Side-chain changes in a minibinder against a Legionella transcription activator

The target was a transcription activator from Legionella.

Target sequence: MSDKEPYLTHVQNFIVSGLSVRTKNDYEFDPQQAKLPKLWEQFYNQDIVKKFLQEQSDLPLFGVYSNYEADFTGSYTVTAGIEMKSKLLLPEFNSVTIETGNYLVFENRGPMPQAIIKTWQEVWQYFSSIRPFRRTYITDFEIYKTPEECAVYIGVD

Starting binder sequence: SEEEVYNALMKLYDKIMEKVEKDEHSPDFSFVEIVAEALREVLEEADEDVVEEMKKHGPPELNAIIPLAMRAYVKRKQ

Structure prediction before any mutation:
């Protein structure tokens, strides 16, 4: 029984620190042009991320989508990162700001990758219909809160 | 269809994980190479209409699969 609805929340801006790549959909479904595998390989090879994995830390991982040329059909920036808490200043990382605004939140719990795939499919299904919310395409993000909890935040107005 | 895309993405994840396990026993390939080969196999095996649907929506779902597989890859190297 599906009883999940996305919910609206207000997010005050914050910084995600990590590594970024500029890409578009056609690149990622061409094995010779795909940029996301190298992005995540480089991210996980960072010493701070290795410590994160070794400690099996509670710090969530983020995938941030930003700087959209237009919408999801154009180019955009993907950032693999962690939330910038007080003293984590990493010179090899760059930063993306999750912009202040209203977000629709799509959540799921369960084994990965099944849960996150379903969560994104719920996003696409939701916006395939006429809705009182429109995507802003400013910043959107996925967050892996625990090994079995994930959410997708979609910026809306 | 949504289910066909889901199944193709799950197949991609399974192929990546299978290749990661094989590389553990005979480490010949980088993670990037492993993902590229798995993706090529899935794209060749899936119906064209499923591939086109994946391209329209799929980079976020693909972006979700890759870090999970990369985490497993890094842990087996330790």
């Amino acid at each position: 029984m599906s009883d999940k609805e996305p919910y609206l929340t207000h997010v005050q801006n914050f910084i995600v620190s990590g590594l970024s790549v500029r890409t578009k959909n056609d690149y990622e479904f061409d094995p010779q042009q795909a940029k996301l595998p190298k992005l995540w390989e480089q991210f996980y090879n960072q010493d701070i991320v290795k410590k994160f994995l070794q400690e099996q830390s509670d710090l969530p991982l983020f995938g941030v989508y930003s700087n959209y040329e237009a919408d999801f059909t154009g180019s955009y920036t993907v950032t693999a990162g962690i939330e910038m808490k007080s003293k984590l200043l990493l010179p090899e990382f760059n930063s993306v700001t999750i912009e202040t605004g209203n977000y629709l939140v799509f959540e799921n719990r369960g084994p990965m990758p099944q849960a996150i795939i379903k969560t994104w499919q719920e996003v696409w299904q939701y916006f395939s219909s006429i809705r009182p919310f429109r995507r802003t395409y400013i910043t959107d993000f996925e967050i892996y809160k625990t090994p079995e909890e994930c959410a997708v935040y979609i910026g809306v107005d | 269809s949504e289910e066909e895309v889901y199944n193709a993405l799950m197949k991609l994840y399974d192929k990546i994980m299978e290749k990661v396990e094989k590389d553990e026993h005979s480490p010949d390939f980088s993670f990037v190479e492993i993902v590229a080969e798995a993706l090529r196999e899935v794209l060749e095996e899936a119906d064209e209409d499923v591939v086109e649907e994946m391209k329209k929506h799929g980079p976020p779902e693909l972006n979700a699969i890759i870090p999970l597989a990369m985490r497993a890859y890094v842990k087996r190297k330790q």

All structures and binding effects described here were computed, and only experiments could confirm them.

1. L39M, in the binder's second helix, was predicted to be tolerated. Leucine lay against the target's F29 and P31, and methionine, similarly hydrophobic but more flexible, covered the same rings. Nearby, binder L43 lost touch with F29. With no advantage predicted, the starting design remained the incumbent, the best so far and the basis for the next variant.

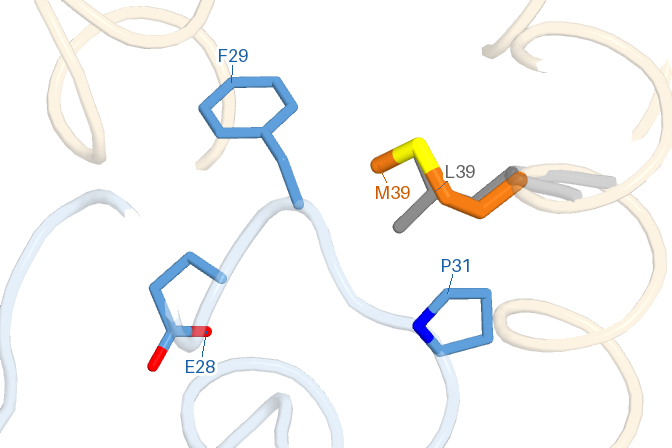
L39M beside target E28, F29 and P31, with the old side chain in gray, the new one in orange and target residues in blue. Throughout, dashed lines are the polar contacts of just the one model drawn; the description keeps to bonds found in a majority of the models.

2. R71Q, in the third helix, left predicted binding about the same and was not kept. Arginine had rested against target Y44 and L53, whereas the shorter, neutral glutamine reached only Y44. Binder V74 also lost L53, while binder H57 picked up target F72. Neither the positive charge nor the contact with L53 appeared essential.

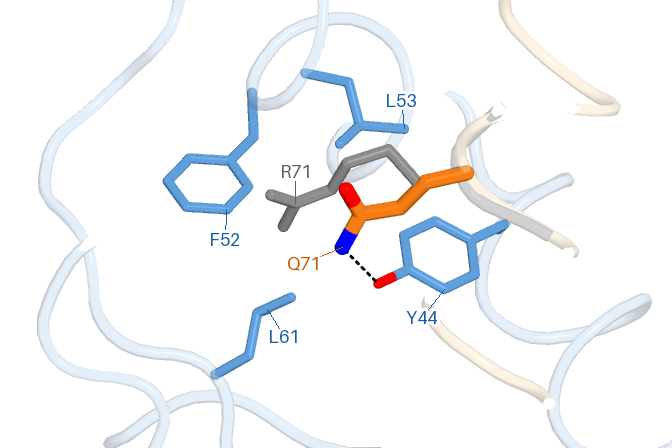
R71Q with target Y44, F52, L53 and L61.

3. P60M, in the third helix, brought neither a predicted gain nor a loss. Proline sat among the target's aromatic Y65, W120 and W124, and methionine kept these neighbors while extending to Y76. A flexible hydrophobic chain generally suits such surroundings, but the longer reach earned nothing, and proline stayed.

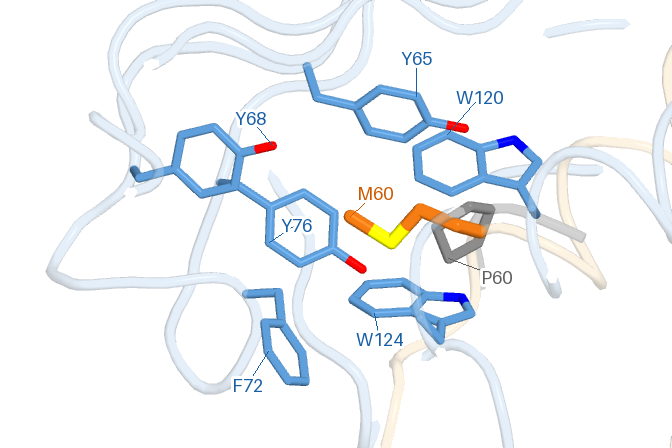
P60M among target Y65, Y76, W120 and W124.

4. The third-helix change A64M was predicted to be neutral and was set aside. Alanine touched only target I116, while methionine also met I117, W120 and W124. Meanwhile, binder E61 gave up I117 and W120 for W124, so the larger side chain may mostly have taken over surface that a neighbor already covered.

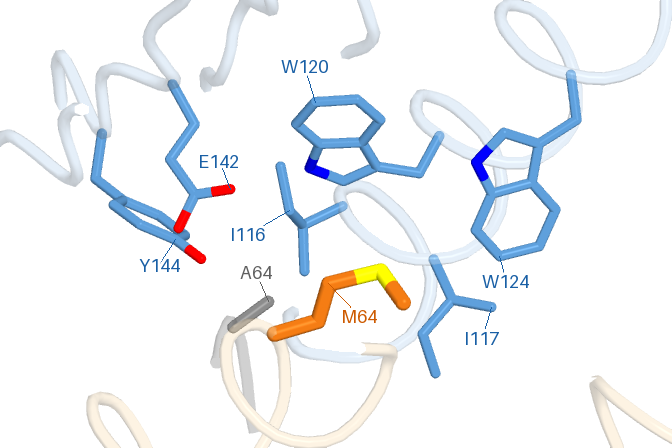
A64M with target I116, I117, W120 and W124.

5. With P60F, the variant was expected to bind about as well as the incumbent. Phenylalanine retained proline's partners and added target F72 and Y76. Elsewhere, binder K55 lost its backbone hydrogen bond to target N25, and binder L39 and E61 parted from target F29 and I117, respectively. Those losses may have offset the new aromatic contacts, and the change was dropped.

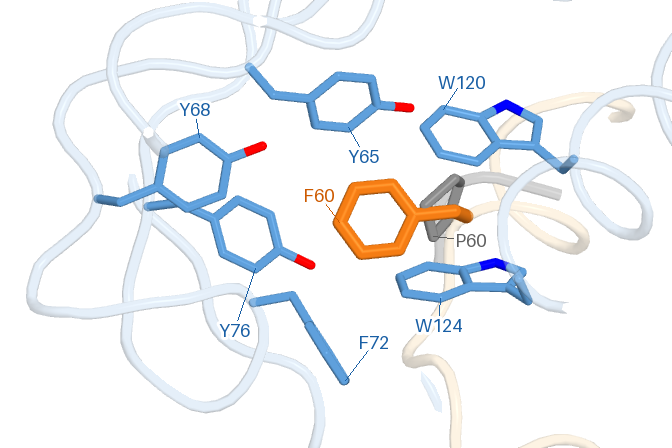
P60F among target Y65, F72, Y76, W120 and W124.

6. E2P, at the start of the first helix, was predicted to be tolerated but was not adopted. Glutamate lay against target Q121, with a backbone hydrogen bond between the residues, whereas proline only grazed it. Binder E61 and V74 also lost target I117 and L53, respectively. The link to Q121 thus seemed to contribute little.

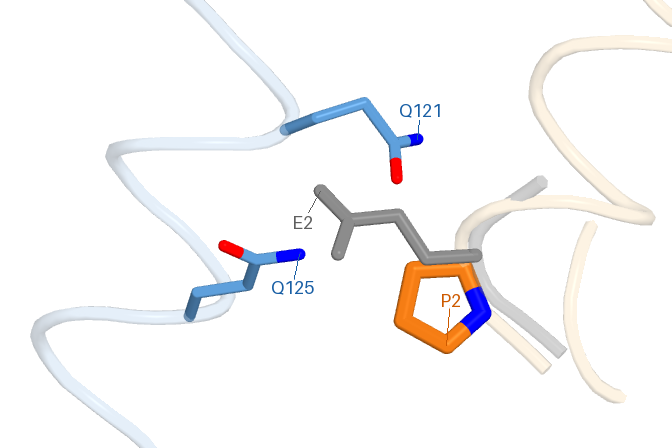
E2P near target Q121 and Q125.

7. Y13I, in the first helix, was predicted to be damaging. Both side chains touched target P113, but in the variant binder M10 no longer did, and binder V74 lost target L53. Aromatic rings often stack well on proline, and the smaller, branched isoleucine may have covered it less effectively. Tyrosine was retained.

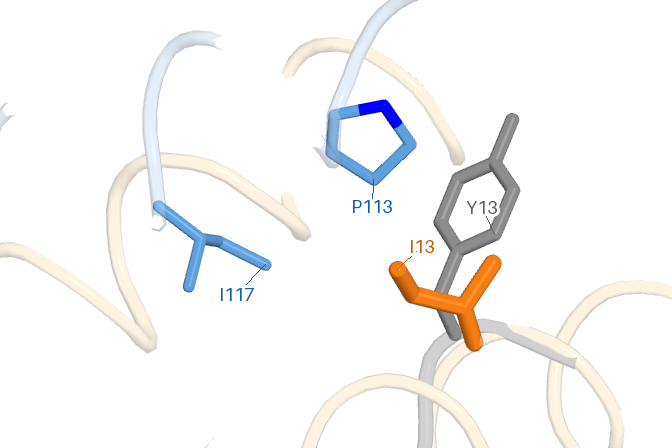
Y13I with target P113 and I117.

8. H57W, in the third helix, made no appreciable difference to predicted binding. Tryptophan kept histidine's contact with target W124 and added a backbone hydrogen bond to it, while binder E61 lost target I117. The larger ring system found no new partner, which may explain the flat result, and histidine stayed.

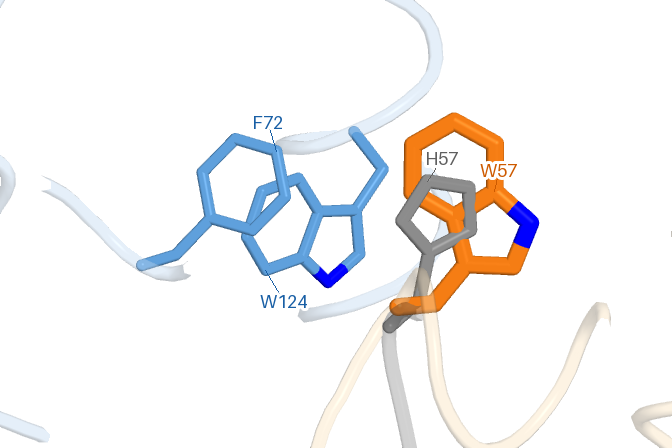
H57W beside target F72 and W124.

9. P60S was predicted to be tolerated, leaving the incumbent in place. The small, polar serine gave up proline's contacts with target Y65, W120 and W124 and merely brushed F29. The contacts do not explain why this cost nothing. Together with the methionine and phenylalanine variants, it suggested that position 60 was permissive despite its aromatic surroundings.

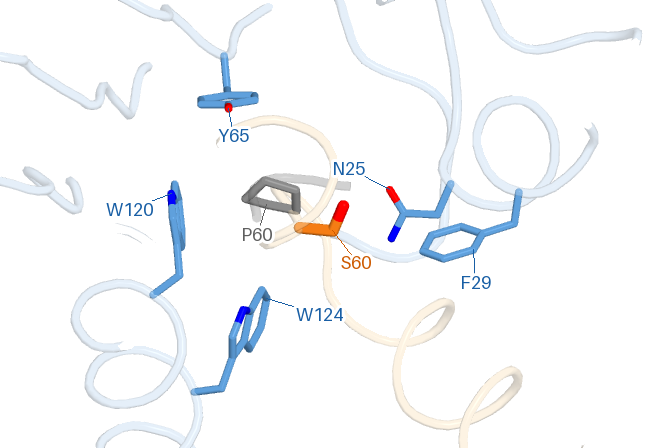
P60S with target F29, Y65, W120 and W124.

10. F31R, in the second helix, gave a predicted loss and was rejected. Arginine preserved phenylalanine's contact with target E41 and added a backbone hydrogen bond. Binder P67 and R71 gained target Y44 and L61, respectively, and binder Q78 formed a hydrogen bond to target Q54. These additions do not account for the loss. No salt bridge to E41 appeared, and the phenyl ring may have supplied hydrophobic packing that arginine could not replace.

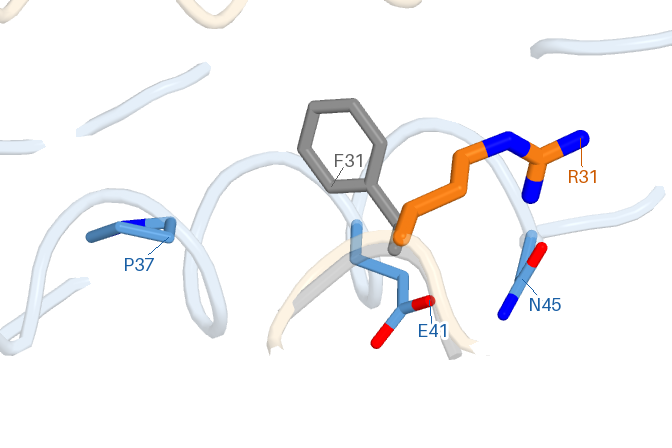
F31R near target P37, E41 and N45.

11. The variant carrying P59V, in the third helix, was expected to be a stronger binder and became the incumbent. Proline had touched target N25 and F29, and valine reached E28 and Y76 as well. Binder H57 gained target F72, although binder V74 lost target Y44 and L53. The branched hydrophobic side chain may have filled this site better. Removing proline also restores a backbone NH and could have let the helix settle differently.

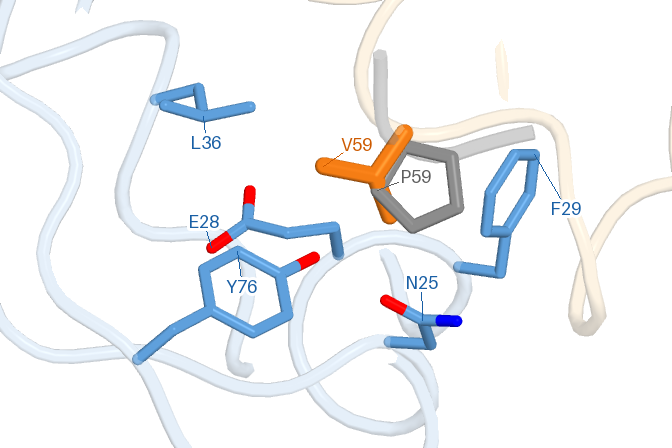
P59V among target N25, E28, F29 and Y76.

12. A36S, made in the second helix of the design now carrying V59, was predicted to be neutral. Alanine's methyl group rested on target P31, while the more polar serine made only glancing contact. This small hydrophobic contact seemed dispensable, but the change offered no benefit and was not kept.

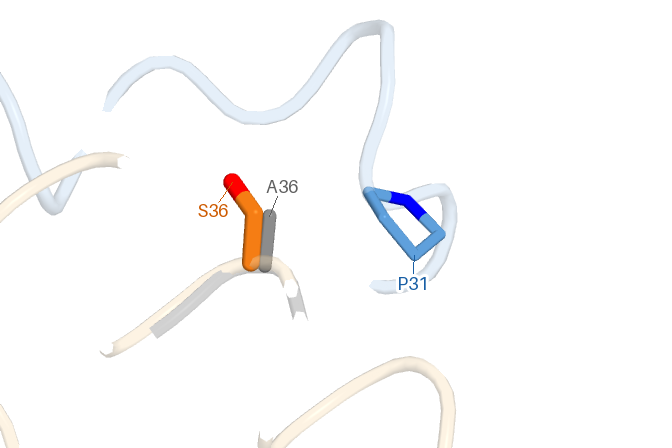
A36S beside target P31.

13. P67N, in the third helix, was predicted to be advantageous and joined P59V in the incumbent. Asparagine stayed against target W40, as proline had, and added a hydrogen bond to Y44. Binder E61 gained a hydrogen bond to target W124, and binder V32 and L68 gained contact with target E41 and Y144, respectively, while binder I65 lost target P113. An amide suits a tyrosine hydroxyl, but the scattered shifts suggest that relieving a proline's distortion of the helix may also have helped.

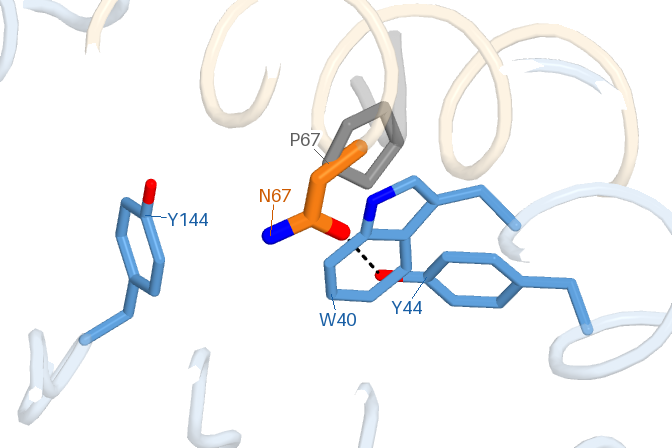
P67N with target W40, Y44 and Y144.

14. R71Q, now alongside V59 and N67, was again predicted to be tolerated. This time glutamine held both of arginine's partners, target Y44 and L53, and formed a hydrogen bond to Y44. A new hydrogen bond often just replaces one to water, which could explain the lack of benefit. Arginine remained.

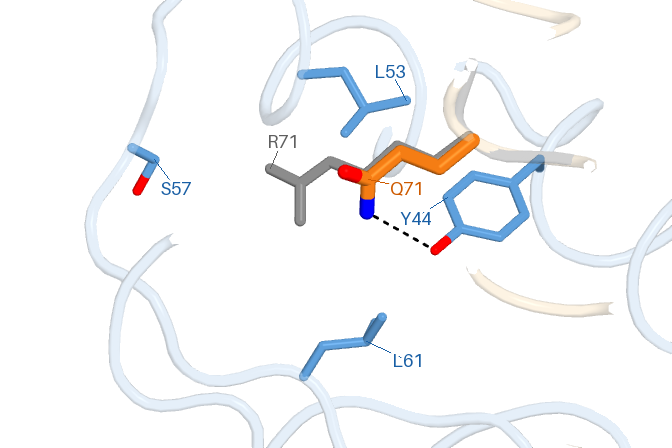
R71Q with target Y44, L53, S57 and L61.

15. E2L left expected binding essentially unchanged and was not carried forward. Leucine kept the contact and backbone hydrogen bond with target Q121 and also reached Q125. Since glutamate, proline and leucine all served comparably, this end of the first helix appeared to place few demands on its side chain.

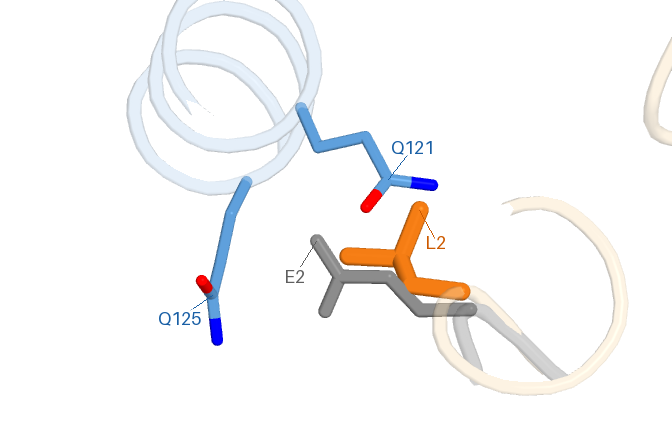
E2L near target Q121 and Q125.

16. For E53L, in the binder's third helix, the prediction was neutral, and the incumbent stood. Neither side chain made lasting contact with the target, although binder E2 fitted less closely against target Q121 in the variant. A hydrophobic residue pointing away from the interface presumably had nothing on the target to bury.

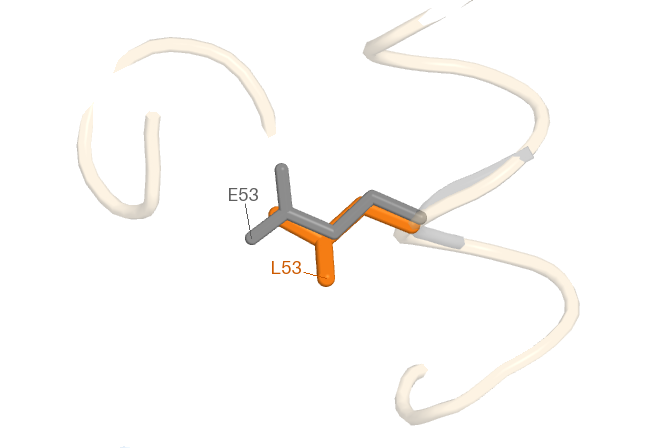
E53L, with no target residue close enough to be drawn.

17. N63S, in the third helix, was predicted to be tolerated. Asparagine lay against target L36 and W40 and formed hydrogen bonds to W40 and Y65. Serine bonded only to W40, through both side chain and backbone. The bond to Y65 and the contact with L36 therefore seemed expendable, though asparagine was kept.

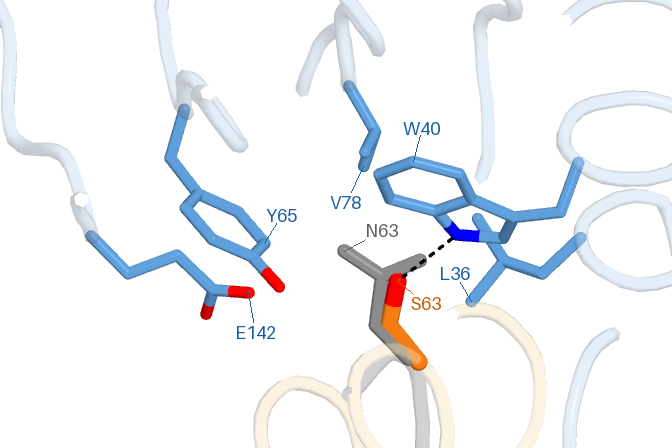
N63S among target L36, W40, Y65, V78 and E142.

18. N63L produced a variant expected to bind much like the incumbent, and it was not adopted. Leucine traded asparagine's side-chain hydrogen bonds for nonpolar contact with target L36, W40, Y65 and V78, along with a backbone hydrogen bond to W40. Binder A64 also gained target Y144. The site apparently accepted either chemistry, and every residue tried there stayed linked to W40.

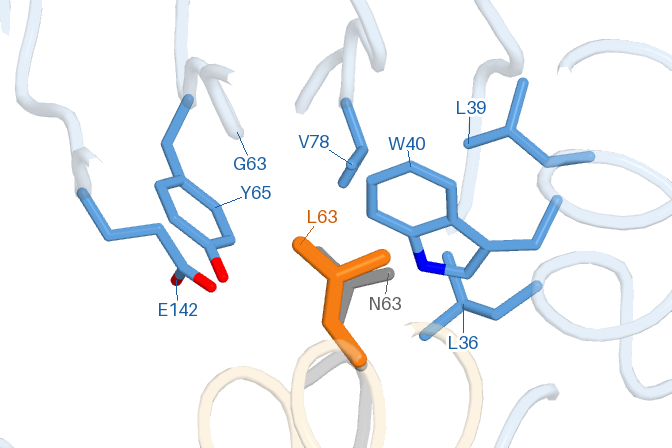
N63L among target L36, W40, Y65, V78 and E142.

The best design carried P59V and P67N, and it was expected to be a much stronger binder than the starting sequence.

Final binder sequence: SEEEVYNALMKLYDKIMEKVEKDEHSPDFSFVEIVAEALREVLEEADEDVVEEMKKHGVPELNAIINLAMRAYVKRKQ

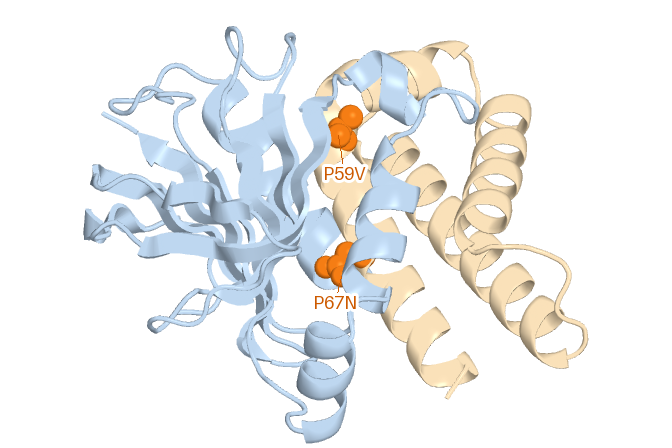
The final complex, with the target in pale blue, the binder in pale orange and the side chains that differ from the start as orange spheres.

The predictions favored an interface built around the binder's third helix, which ran past target F29, W40, Y44, Y65, W120 and W124. Its productive choices were a compact hydrophobic valine at binder position 59, against target F29 and Y76, and an asparagine at 67, able to touch W40 and hydrogen-bond to Y44. Both replaced prolines, yet replacing binder P60 gave no predicted gain, so proline removal was not a general remedy. Binder L62, I65, I66, L68 and M70 supplied further hydrophobic contacts, though their importance was not tested.

On the other helices, the predictions favored keeping the aromatic binder residues Y13, against target P113, and F31, beside target E41. They argued against isoleucine at 13 and arginine at 31, even with an acidic partner close to the latter. Binder positions 2, 60, 63 and 71 accepted varied chemistry, and extra bulk at 57, 60 or 64 added interactions without improving predicted binding.